Biochemist: The target is the ENTH domain of clathrin coat assembly protein AP180A from Saccharomyces cerevisiae.

Its sequence is: MTTYFKLVKGATKIKSAPPKQKYLDPILLGTSNEEDFYEIVKGLDSRINDTAWTIVYKSLLVVHLMIREGSKDVALRYYSRNLEFFDIENIRGSNGSASGDMRALDRYDNYLKVRCREFGKIKKDY

The starting nanobody, numbered sequentially, is: QVQLVETGGGLVQPGGSLRLSCTASGFTISGFNMNWVRQAPGKGLEWLSRIGRNGRYTKYADSVKGRFTISRDNAKNTLYLQMNSLQPDDTAVYFCARERLFTIDDDLDFDSWGQGTQVTVSS

Computed backbone of the complex, before any changes:
């Protein structure tokens, strides 16, 4: 049995190729089960705090795919309550200022953070 | 065993201040979003405030916004509520609550509570 931590690491490897479906498909299926999703987000917490651009970017990509293709609203609901995930302080501290790659990462990170925050506002209002 | 213990309640005059503490044992609060809730005599539970794991993401009920400040000290495993400008209708038992890490539905859910500390605002 492959643990969800191994699947998350496999989906966020420091390689230029996109994450492989053999890692993504079980992660997306795992969004339908509370214990499985908890393990997935714990794995992502570890990967998002890396200093390698590729690992951080792919961690954001996995979250984005869980929002788009995972169980309805599960990832949005979780991350709207856990916005500190998007602070990404370790990579910002290690890479210094506004390289083109860091600006692109910052824009993607902010997009996902805002999307999650706005979801939480809409649900609170209702 | 997971345990939350509130302290710092007492009798205070209107306009006064109190600082509540909530000390956790059996778990580390750094892994959890934490909340304050109160129950006035004969009333239901009222959610007051929430703080994220790293202390940077806070929310307040309108009834206490501007008067109450939530904070946490993860190194001391302790949650705080600074209450200023207290009025008689702030009289209640105050509870700290550990937010459940994950739910599938939209409801905010608490899986651990303290025994509470009495705050009485009276002349």
């Amino acid at each position: 049995m492959t643990t969800y931590f191994k699947l998350v690491k496999g989906a966020t490897k420091i390689k230029s190729a996109p994450p492989k479906q053999k890692y993504l498909d079980p992660i997306l299926l795992g969004t339908s089960n509370e214990e499985d999703f908890y393990e997935i987000v714990k794995g992502l917490d570890s990967r998002i705090n890396d200093t390698a651009w590729t690992i951080v970017y792919k961690s954001l990509l996995v979250v984005h795919l869980m929002i788009r293709e995972g169980s309805k609203d599960v990832a949005l609901r979780y991350y709207s309550r856990n916005l500190e995930f998007f602070d990404i302080e370790n990579i910002r501290g290690s890479n210094g200022s506004a390289s083109g790659d860091m600006r692109a990462l910052d824009r993607y990170d902010n997009y996902l953070k805002v999307r999650c925050r706005e979801f939480g506002k809409i649900k609170k209002d209702y | 065993q997971v345990q939350l213990v509130e302290t710092g309640g007492g009798l205070v005059q209107p306009g006064g201040s109190l600082r509540l503490s909530c000390t956790a044992s059996g778990f580390t609060i750094s892994g959890f979003n934490m909340n304050w809730v109160r129950q006035a005599p004969g009333k239901g539970l009222e959610w007051l405030s929430r703080i994220g794991r790293n202390g940077r993401y806070t929310k307040y009920a309108d009834s206490v916004k501007g008067r109450f400040t939530i904070s946490r000290d993860n190194a001391k495993n302790t949650l705080y509520l600074q209450m200023n400008s207290l009025q008689p209708d702030d009289t209640a038992v105050y509870f700290c609550a550990r937010e459940r890490l994950f739910t599938i539905d939209d409801d905010l859910d608490f899986d651990s509570w303290g025994q509470g500390t009495q705050v009485t605002v009276s002349s």

Structural biologist: Every structure and outcome here is a computational prediction, not an assay result.

Biochemist: The first step is I to D at position 104, in the binder's CDR3, where the backbone hydrogen-bonds to target R77. Can this mutation be regarded as beneficial?

Structural biologist: No, it is predicted to be detrimental, so the starting design remains our reference, the best so far. The variant has no reliably modelled placement on the target, leaving no contacts to explain why.

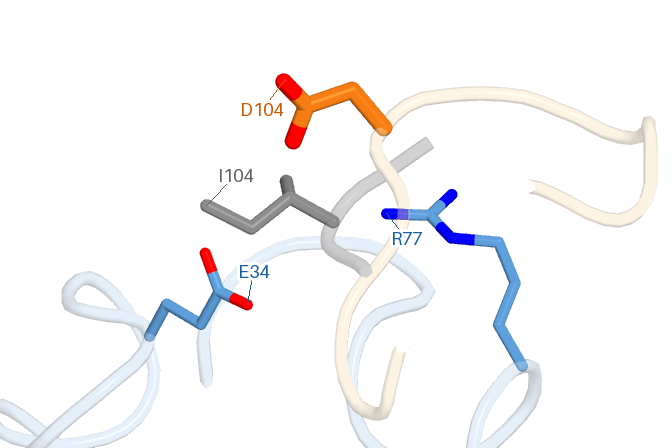
I to D at position 104, with the old side chain gray, the new one orange, and target E34 and R77 blue. These views use one predicted model apiece and draw its polar contacts as dashes; a bond that most other predictions lack is treated as absent in the text.

Biochemist: Binder L101 rests against target Y38. Should I prioritize L to I at position 101?

Structural biologist: Yes, predicted binding rises, and this becomes the reference. Isoleucine touches target F37 and Y78 as well as Y38, and binder F32 now meets Y38 too. Its shape probably fits this aromatic patch better.

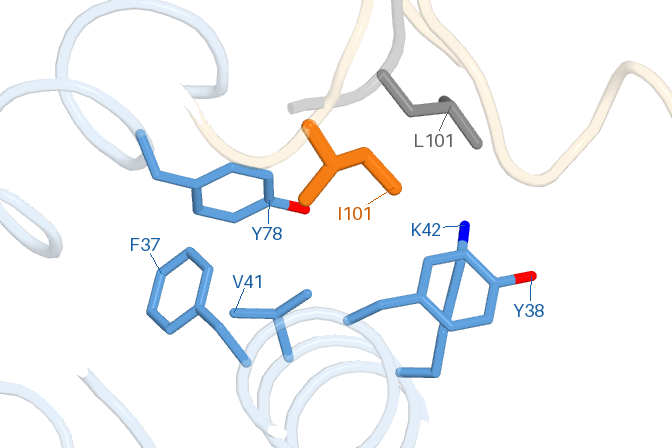
L to I at position 101, with target F37, Y38 and Y78.

Biochemist: Binder G52 grazes target E84, Y57 lies against L83 and E84 and hydrogen-bonds to D87 and K113, and I101 occupies the aromatic patch. Rate G to E at position 52, Y to K at position 57 and I to V at position 101, together, for affinity.

Structural biologist: Negative, by prediction, so the reference stands. Binder E52 approaches the like-charged target E84, K57 finds no lasting partner, and V101 keeps the aromatic contacts. Repulsion and the lost tyrosine contacts could both contribute.

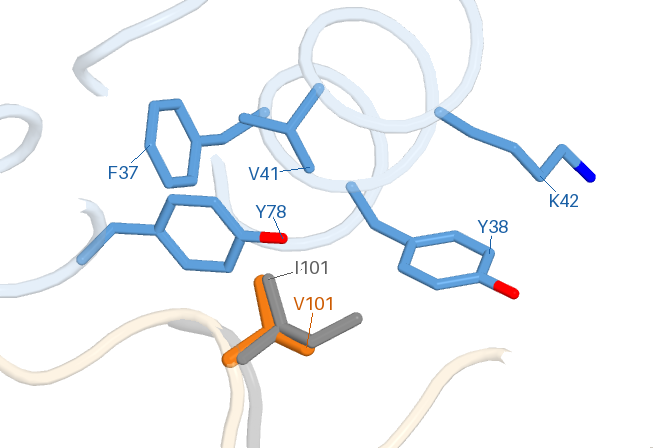
I to V at position 101, with target F37, Y38 and Y78.

Biochemist: In CDR1, S30 has no stable contact and the G31 backbone hydrogen-bonds to target K42. In CDR2, R56 pairs with target E89. What would you expect S to R at position 30, G to I at position 31 and R to S at position 56 to do to binding?

Structural biologist: I expect them to strengthen it, and all three carry forward. R30 forms a salt bridge with target D45, while I31 nestles against target Y38, V41 and D45, its backbone bonding to Y78. S56 hydrogen-bonds to target E84. Fuller coverage of the helix by CDR1 may help, but no mutation can be credited alone.

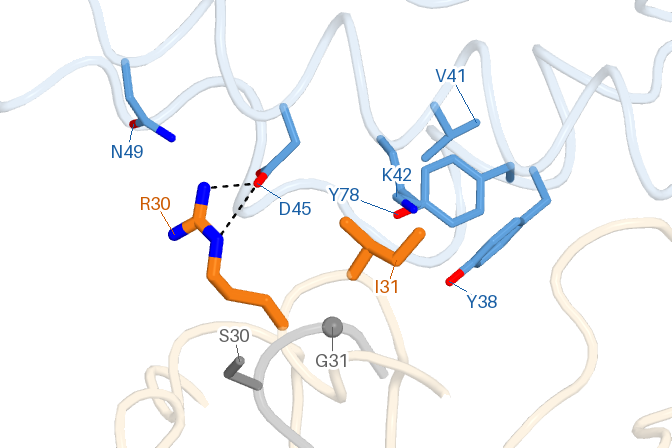
S to R at position 30 and G to I at position 31, with target Y38, V41, D45 and Y78.

Biochemist: Binder T103 hydrogen-bonds to target R81. Relative to the reference, does T to F at position 103 give a tighter or looser binder?

Structural biologist: Much looser, as modelled, so threonine stays. The ring lies against target R77 and R81 but cannot supply that hydrogen bond, and some CDR2 contacts disappear. This site probably prefers something small and polar.

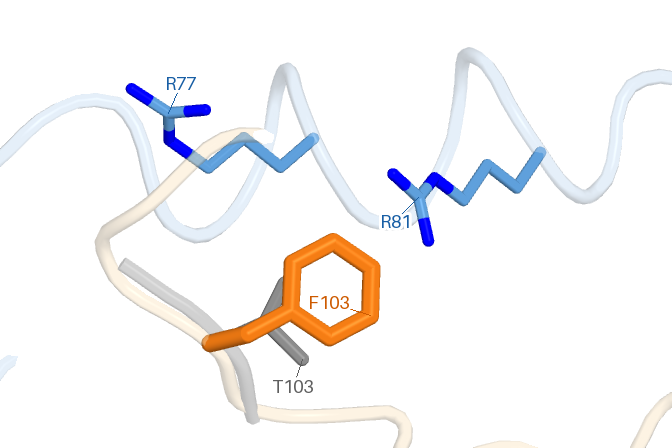
T to F at position 103, with target R77 and R81.

Biochemist: Binder F102 sits among target S32, N33, E34, F37 and V74. What is the predicted binding consequence of F to D at position 102?

Structural biologist: Decline. It is a large one, and phenylalanine stays. No dependable complex emerges, so I can only infer that removing the ring and putting an acid near target E34 is costly.

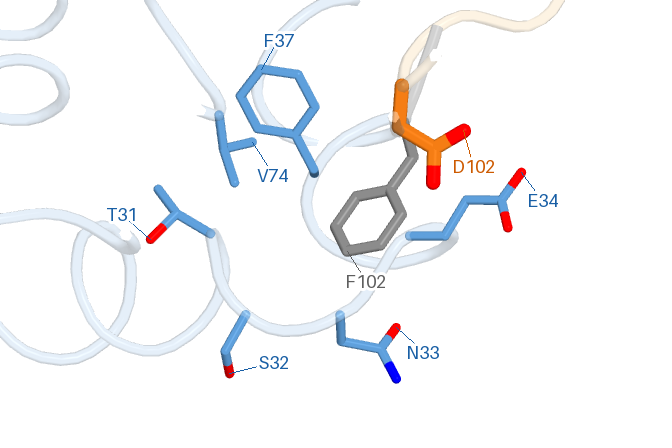
F to D at position 102, with target S32, N33, E34, F37 and V74.

Biochemist: Binder N54 touches and hydrogen-bonds to target E84. Can N to K at position 54 be regarded as beneficial?

Structural biologist: Yes, slightly, in the prediction, and it joins the reference. Lysine keeps those contacts and adds a hydrogen bond to the backbone of target D87. Its reach and positive charge may suit this acidic stretch.

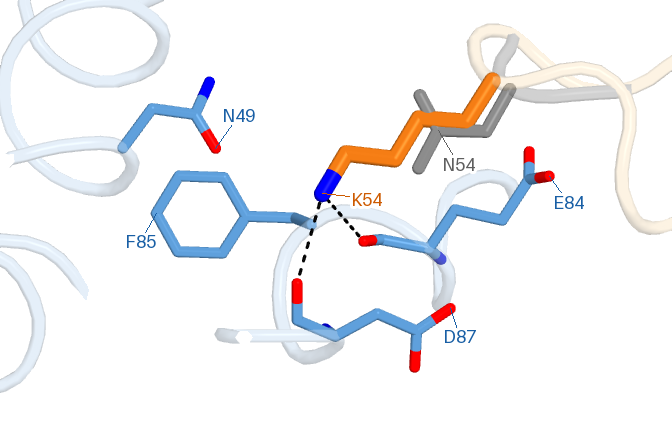
N to K at position 54, with target N49, E84, F85 and D87.

Biochemist: Binder R30 engages target D45 and the K42 backbone, T103 bonds to target R81, and L108 touches target Y126. Should I prioritize combining R to S at position 30, T to S at position 103 and L to A at position 108?

Structural biologist: No, predicted binding falls sharply, so none is kept. S30 loses hold of the target, S103 only brushes it, and binder I31 loses some packing, although A108 still reaches Y126. A loosened CDR1 may be responsible, but the effects cannot be separated.

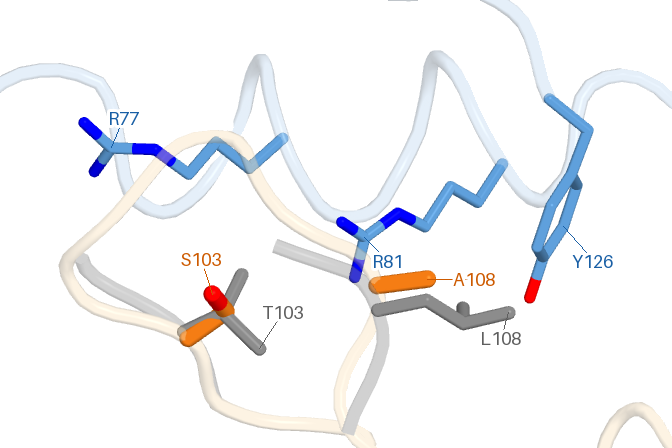
T to S at position 103 and L to A at position 108, with target R77, R81 and Y126.

Biochemist: Binder I101 contacts target Y38 and Y78, D107 skims target R81, and L108 meets target Y126. Rate the combination of I to R at position 101, D to E at position 107 and L to E at position 108.

Structural biologist: Strongly negative for predicted affinity, so the reference holds. The binder shifts: R101 keeps target Y38 but loses Y78, E107 has no regular partner, and E108 pairs with target K124. Binder R30 also loses its salt bridge. Putting a charge in the aromatic patch is one plausible cause.

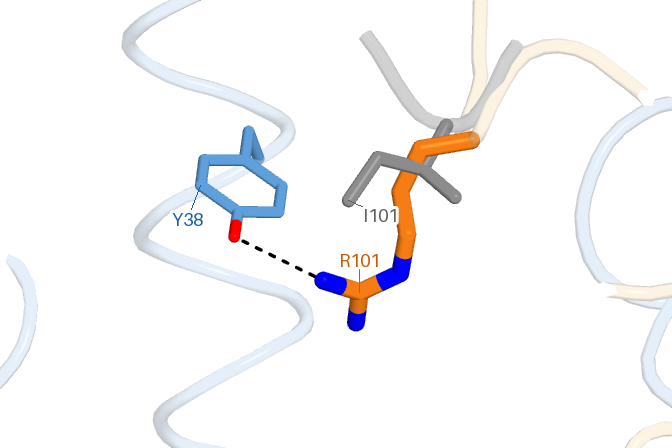
I to R at position 101 near target Y38, with the old binder laid onto the new pose.

Biochemist: Binder R53 pairs with target D45 and contacts Y78, N82, E84 and F85. The binder's G55 backbone bonds to target E84, and F102 sits by target F37 and V74. What would you expect from R to L at position 53, G to Y at position 55 and F to R at position 102?

Structural biologist: Weaker predicted binding, so these are dropped. L53 lacks the salt bridge, while R102 keeps the ring's neighbors and adds hydrogen bonds. Y55 disengages, and binder K54 and S56 lose bonds to target E84. A disturbed CDR2 turn may matter, since glycine allows unusual backbone angles, but its role is not isolated.

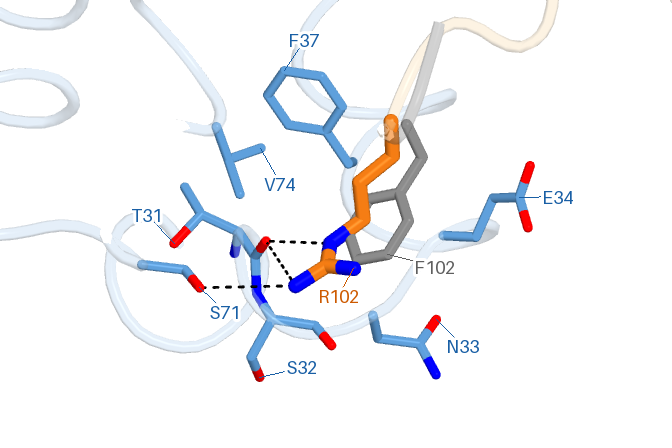
F to R at position 102, with target T31, S32, E34, F37, S71 and V74.

Biochemist: Binder F102 spans target S32, N33, E34, F37 and V74. Is the variant with F to L at position 102 tighter or looser than the reference?

Structural biologist: Looser, by prediction, and it is set aside. Leucine keeps target E34, F37 and V74 but misses S32 and N33. A flat ring seems to fill this site better than a branched chain.

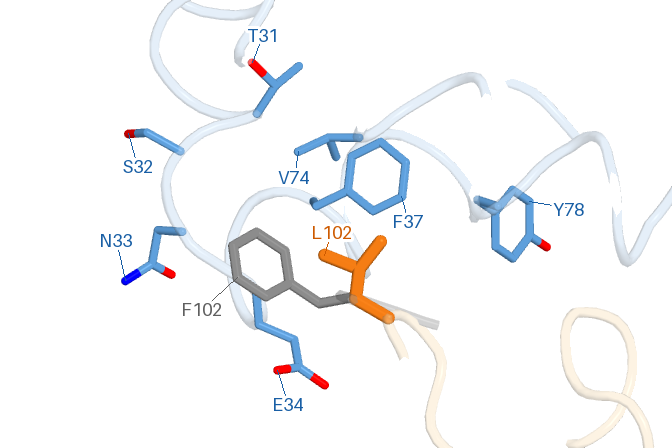
F to L at position 102, with target S32, N33, E34, F37 and V74.

Biochemist: Binder R30 makes a salt bridge to target D45 and bonds to the K42 backbone. Give me a verdict on the predicted effect of R to W at position 30.

Structural biologist: None. The two come out about level, and arginine stays. Tryptophan lies against target K42 and D45, so packing may substitute for the charge pair.

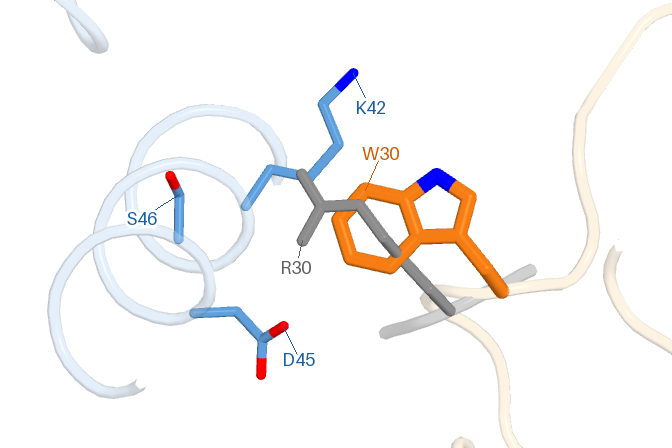
R to W at position 30, with target K42, D45 and S46.

Biochemist: Binder K59 pairs with target D125, T103 bonds to target R81, and L108 touches target Y126. Are K to I at position 59, T to Q at position 103 and L to W at position 108 jointly beneficial?

Structural biologist: No, they are predicted to be detrimental and are not kept. I59 has no persistent contact, Q103 still bonds to target R81, and W108 meets R81 instead of Y126. The lost salt bridge or extra bulk around R81 could be responsible.

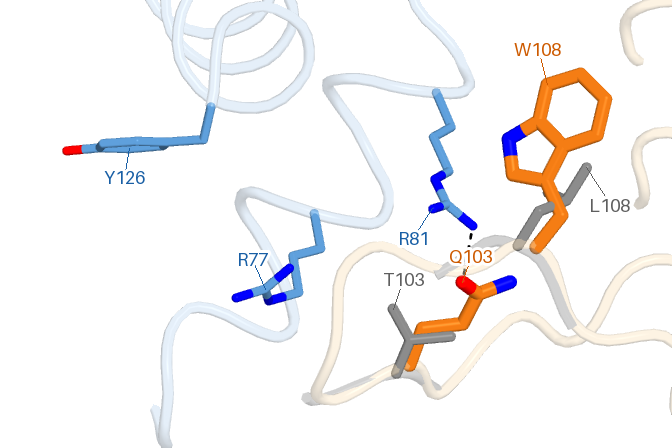
T to Q at position 103 and L to W at position 108, with target R77, R81 and Y126.

Biochemist: The binder's own N33 hydrogen-bonds to target N82 and the R81 backbone. Should I prioritize N to S at position 33?

Structural biologist: Yes, computed binding rises, making this the reference. Serine keeps the bond to target N82, binder R50 takes up the R81 backbone, and binder I101 reaches target V41. The smaller side chain may let its neighbors settle closer.

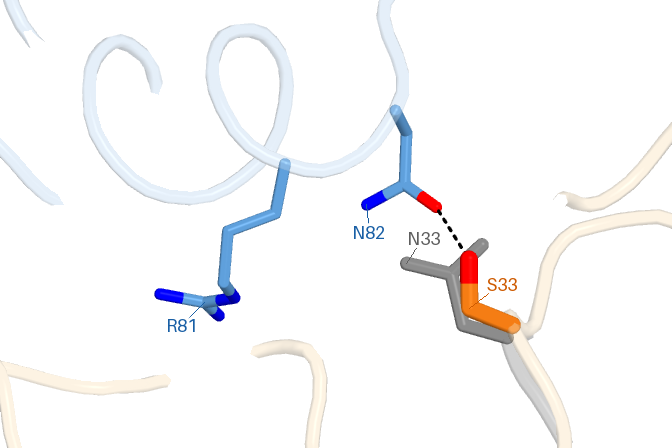
N to S at binder position 33, with target R81 and N82.

Biochemist: Binder R53 pairs with target D45 and contacts Y78, N82 and E84. Binder Y57 contacts target L83, E84 and K113, and T103 bonds to target R81. Rate R to I at position 53, Y to E at position 57 and T to S at position 103 as a set.

Structural biologist: Slightly positive for predicted affinity, and all three enter the reference. I53 fits against target N82, E84 and F85, and S103 keeps the R81 bond. E57 retains a backbone bond to target E84 despite their like charges. Packing at 53 may offset the lost polar contacts, but the contacts do not clearly explain the gain.

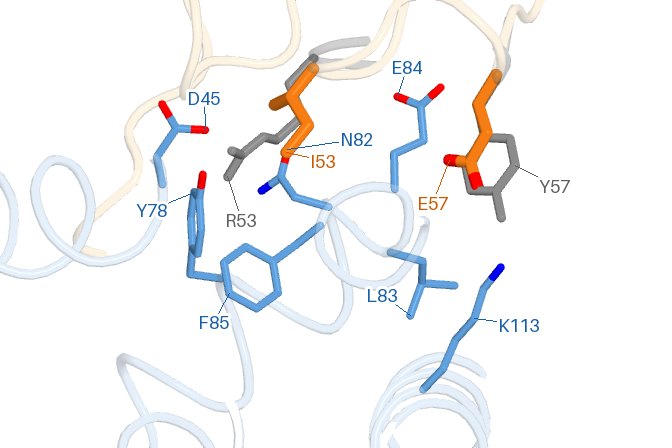
R to I at position 53 and Y to E at position 57, with target D45, N82, E84, F85 and K113.

Biochemist: Binder I104 now leans on target K72. What would you expect I to A at position 104 to do to binding?

Structural biologist: Probably nothing, going by the prediction, so isoleucine stays. Alanine still touches K72, suggesting that bulk is unnecessary here, although binder S103 and D105 lose bonds to target R81.

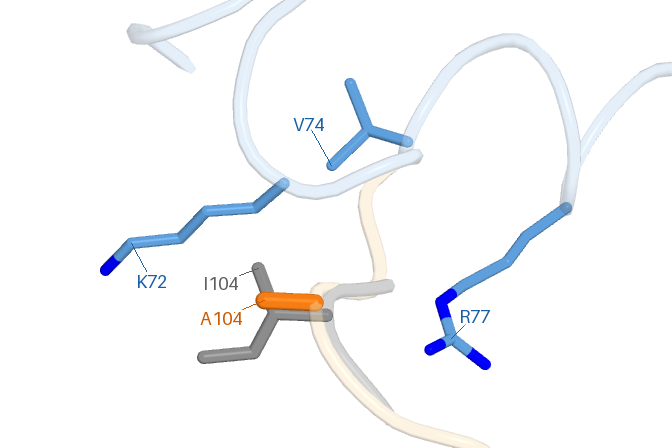
I to A at position 104, with target K72, V74 and R77.

Biochemist: Binder F102 still contacts target S32, N33, E34, F37 and V74. Does F to H at position 102 make binding tighter or looser?

Structural biologist: Neither; predicted affinity roughly matches the reference, which stands. Histidine keeps most of that packing and hydrogen-bonds to the backbone of target T31. Ring shape seems to count for more than hydrophobicity.

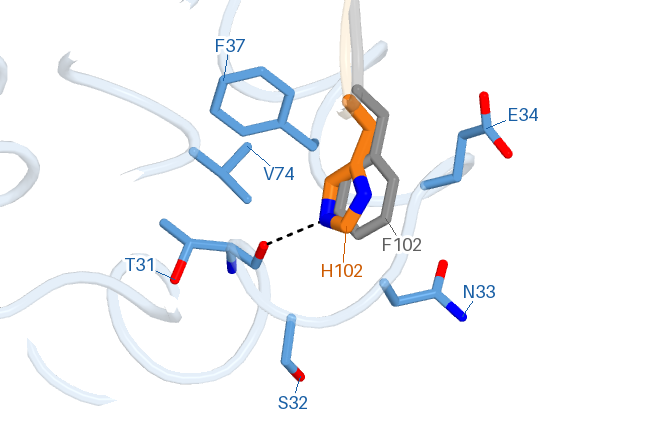
F to H at position 102, with target T31, N33, E34, F37 and V74.

Biochemist: Binder S56 bonds to target E84 through both backbone and side chain. What is the predicted consequence of S to K at position 56?

Structural biologist: None. Serine therefore stays. Lysine keeps the backbone bond and trades the other for a salt bridge with target E89, apparently a near-even exchange.

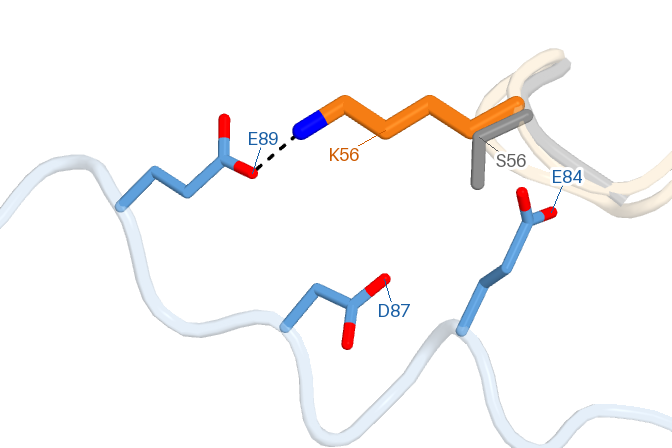
S to K at position 56, with target E84, D87 and E89.

Biochemist: Binder D106 forms a salt bridge with target R77, touches K123 and bonds through its backbone to R81. Can D to W at position 106 be regarded as beneficial?

Structural biologist: No, it is predicted to be inconsequential, and aspartate stays. Tryptophan keeps the backbone bond and spreads over target L76, R77, S80, G120, K123 and K124. That packing may just repay the lost salt bridge.

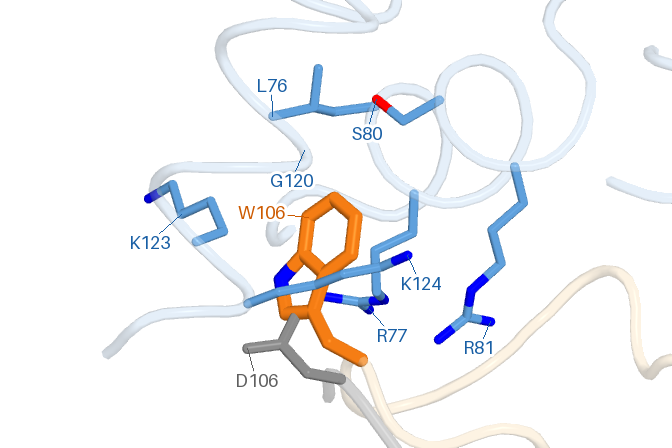
D to W at position 106, with target L76, R77, S80, R81, K123 and K124.

Biochemist: Which design is best overall?

Structural biologist: The reference from step 15, which has a confidently modelled interface and is predicted to bind far better than the start. Its new residues are R30, I31, S33, I53, K54, S56, E57, I101 and S103.

Its sequence is: QVQLVETGGGLVQPGGSLRLSCTASGFTIRIFSMNWVRQAPGKGLEWLSRIGIKGSETKYADSVKGRFTISRDNAKNTLYLQMNSLQPDDTAVYFCARERIFSIDDDLDFDSWGQGTQVTVSS

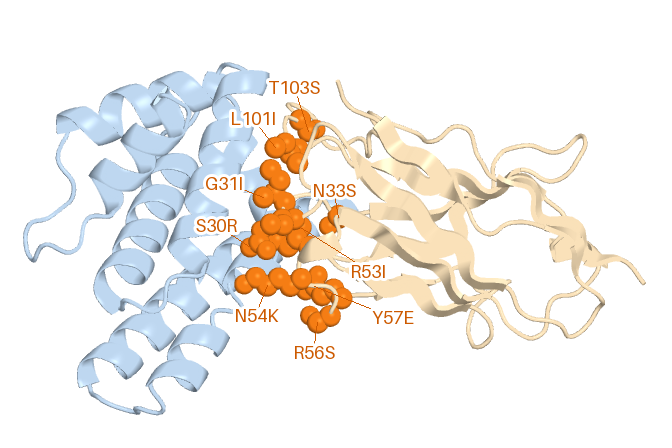
The whole final complex, with the target pale blue, the binder pale orange, and side chains that differ from the start as orange spheres.

Biochemist: What does this target want from a binder?

Structural biologist: The predictions favor close packing on the target's helical face around F37, Y38, V41, V74 and Y78. That means isoleucine at binder position 101 and a flat ring, phenylalanine or histidine, at 102. Binder I31 extends this patch, though it is never tested alone, and either arginine or tryptophan at 30 covers target D45.

Beside target R81 and N82, they favor small hydrogen-bonding side chains: serine at binder position 33, and serine or threonine at 103. Binder residues 53 to 57 hold target E84 largely through their backbone, with glycine retained at 55 and lysine slightly preferred at 54. There is room for alanine at 104, lysine at 56 or tryptophan at 106, without predicted gain.

The predictions disfavor aspartate at 102 or 104, leucine at 102 and phenylalanine at 103. Glutamate at 52, tyrosine at 55 and arginine at 101 also look worth avoiding, though that evidence comes only from combined mutations.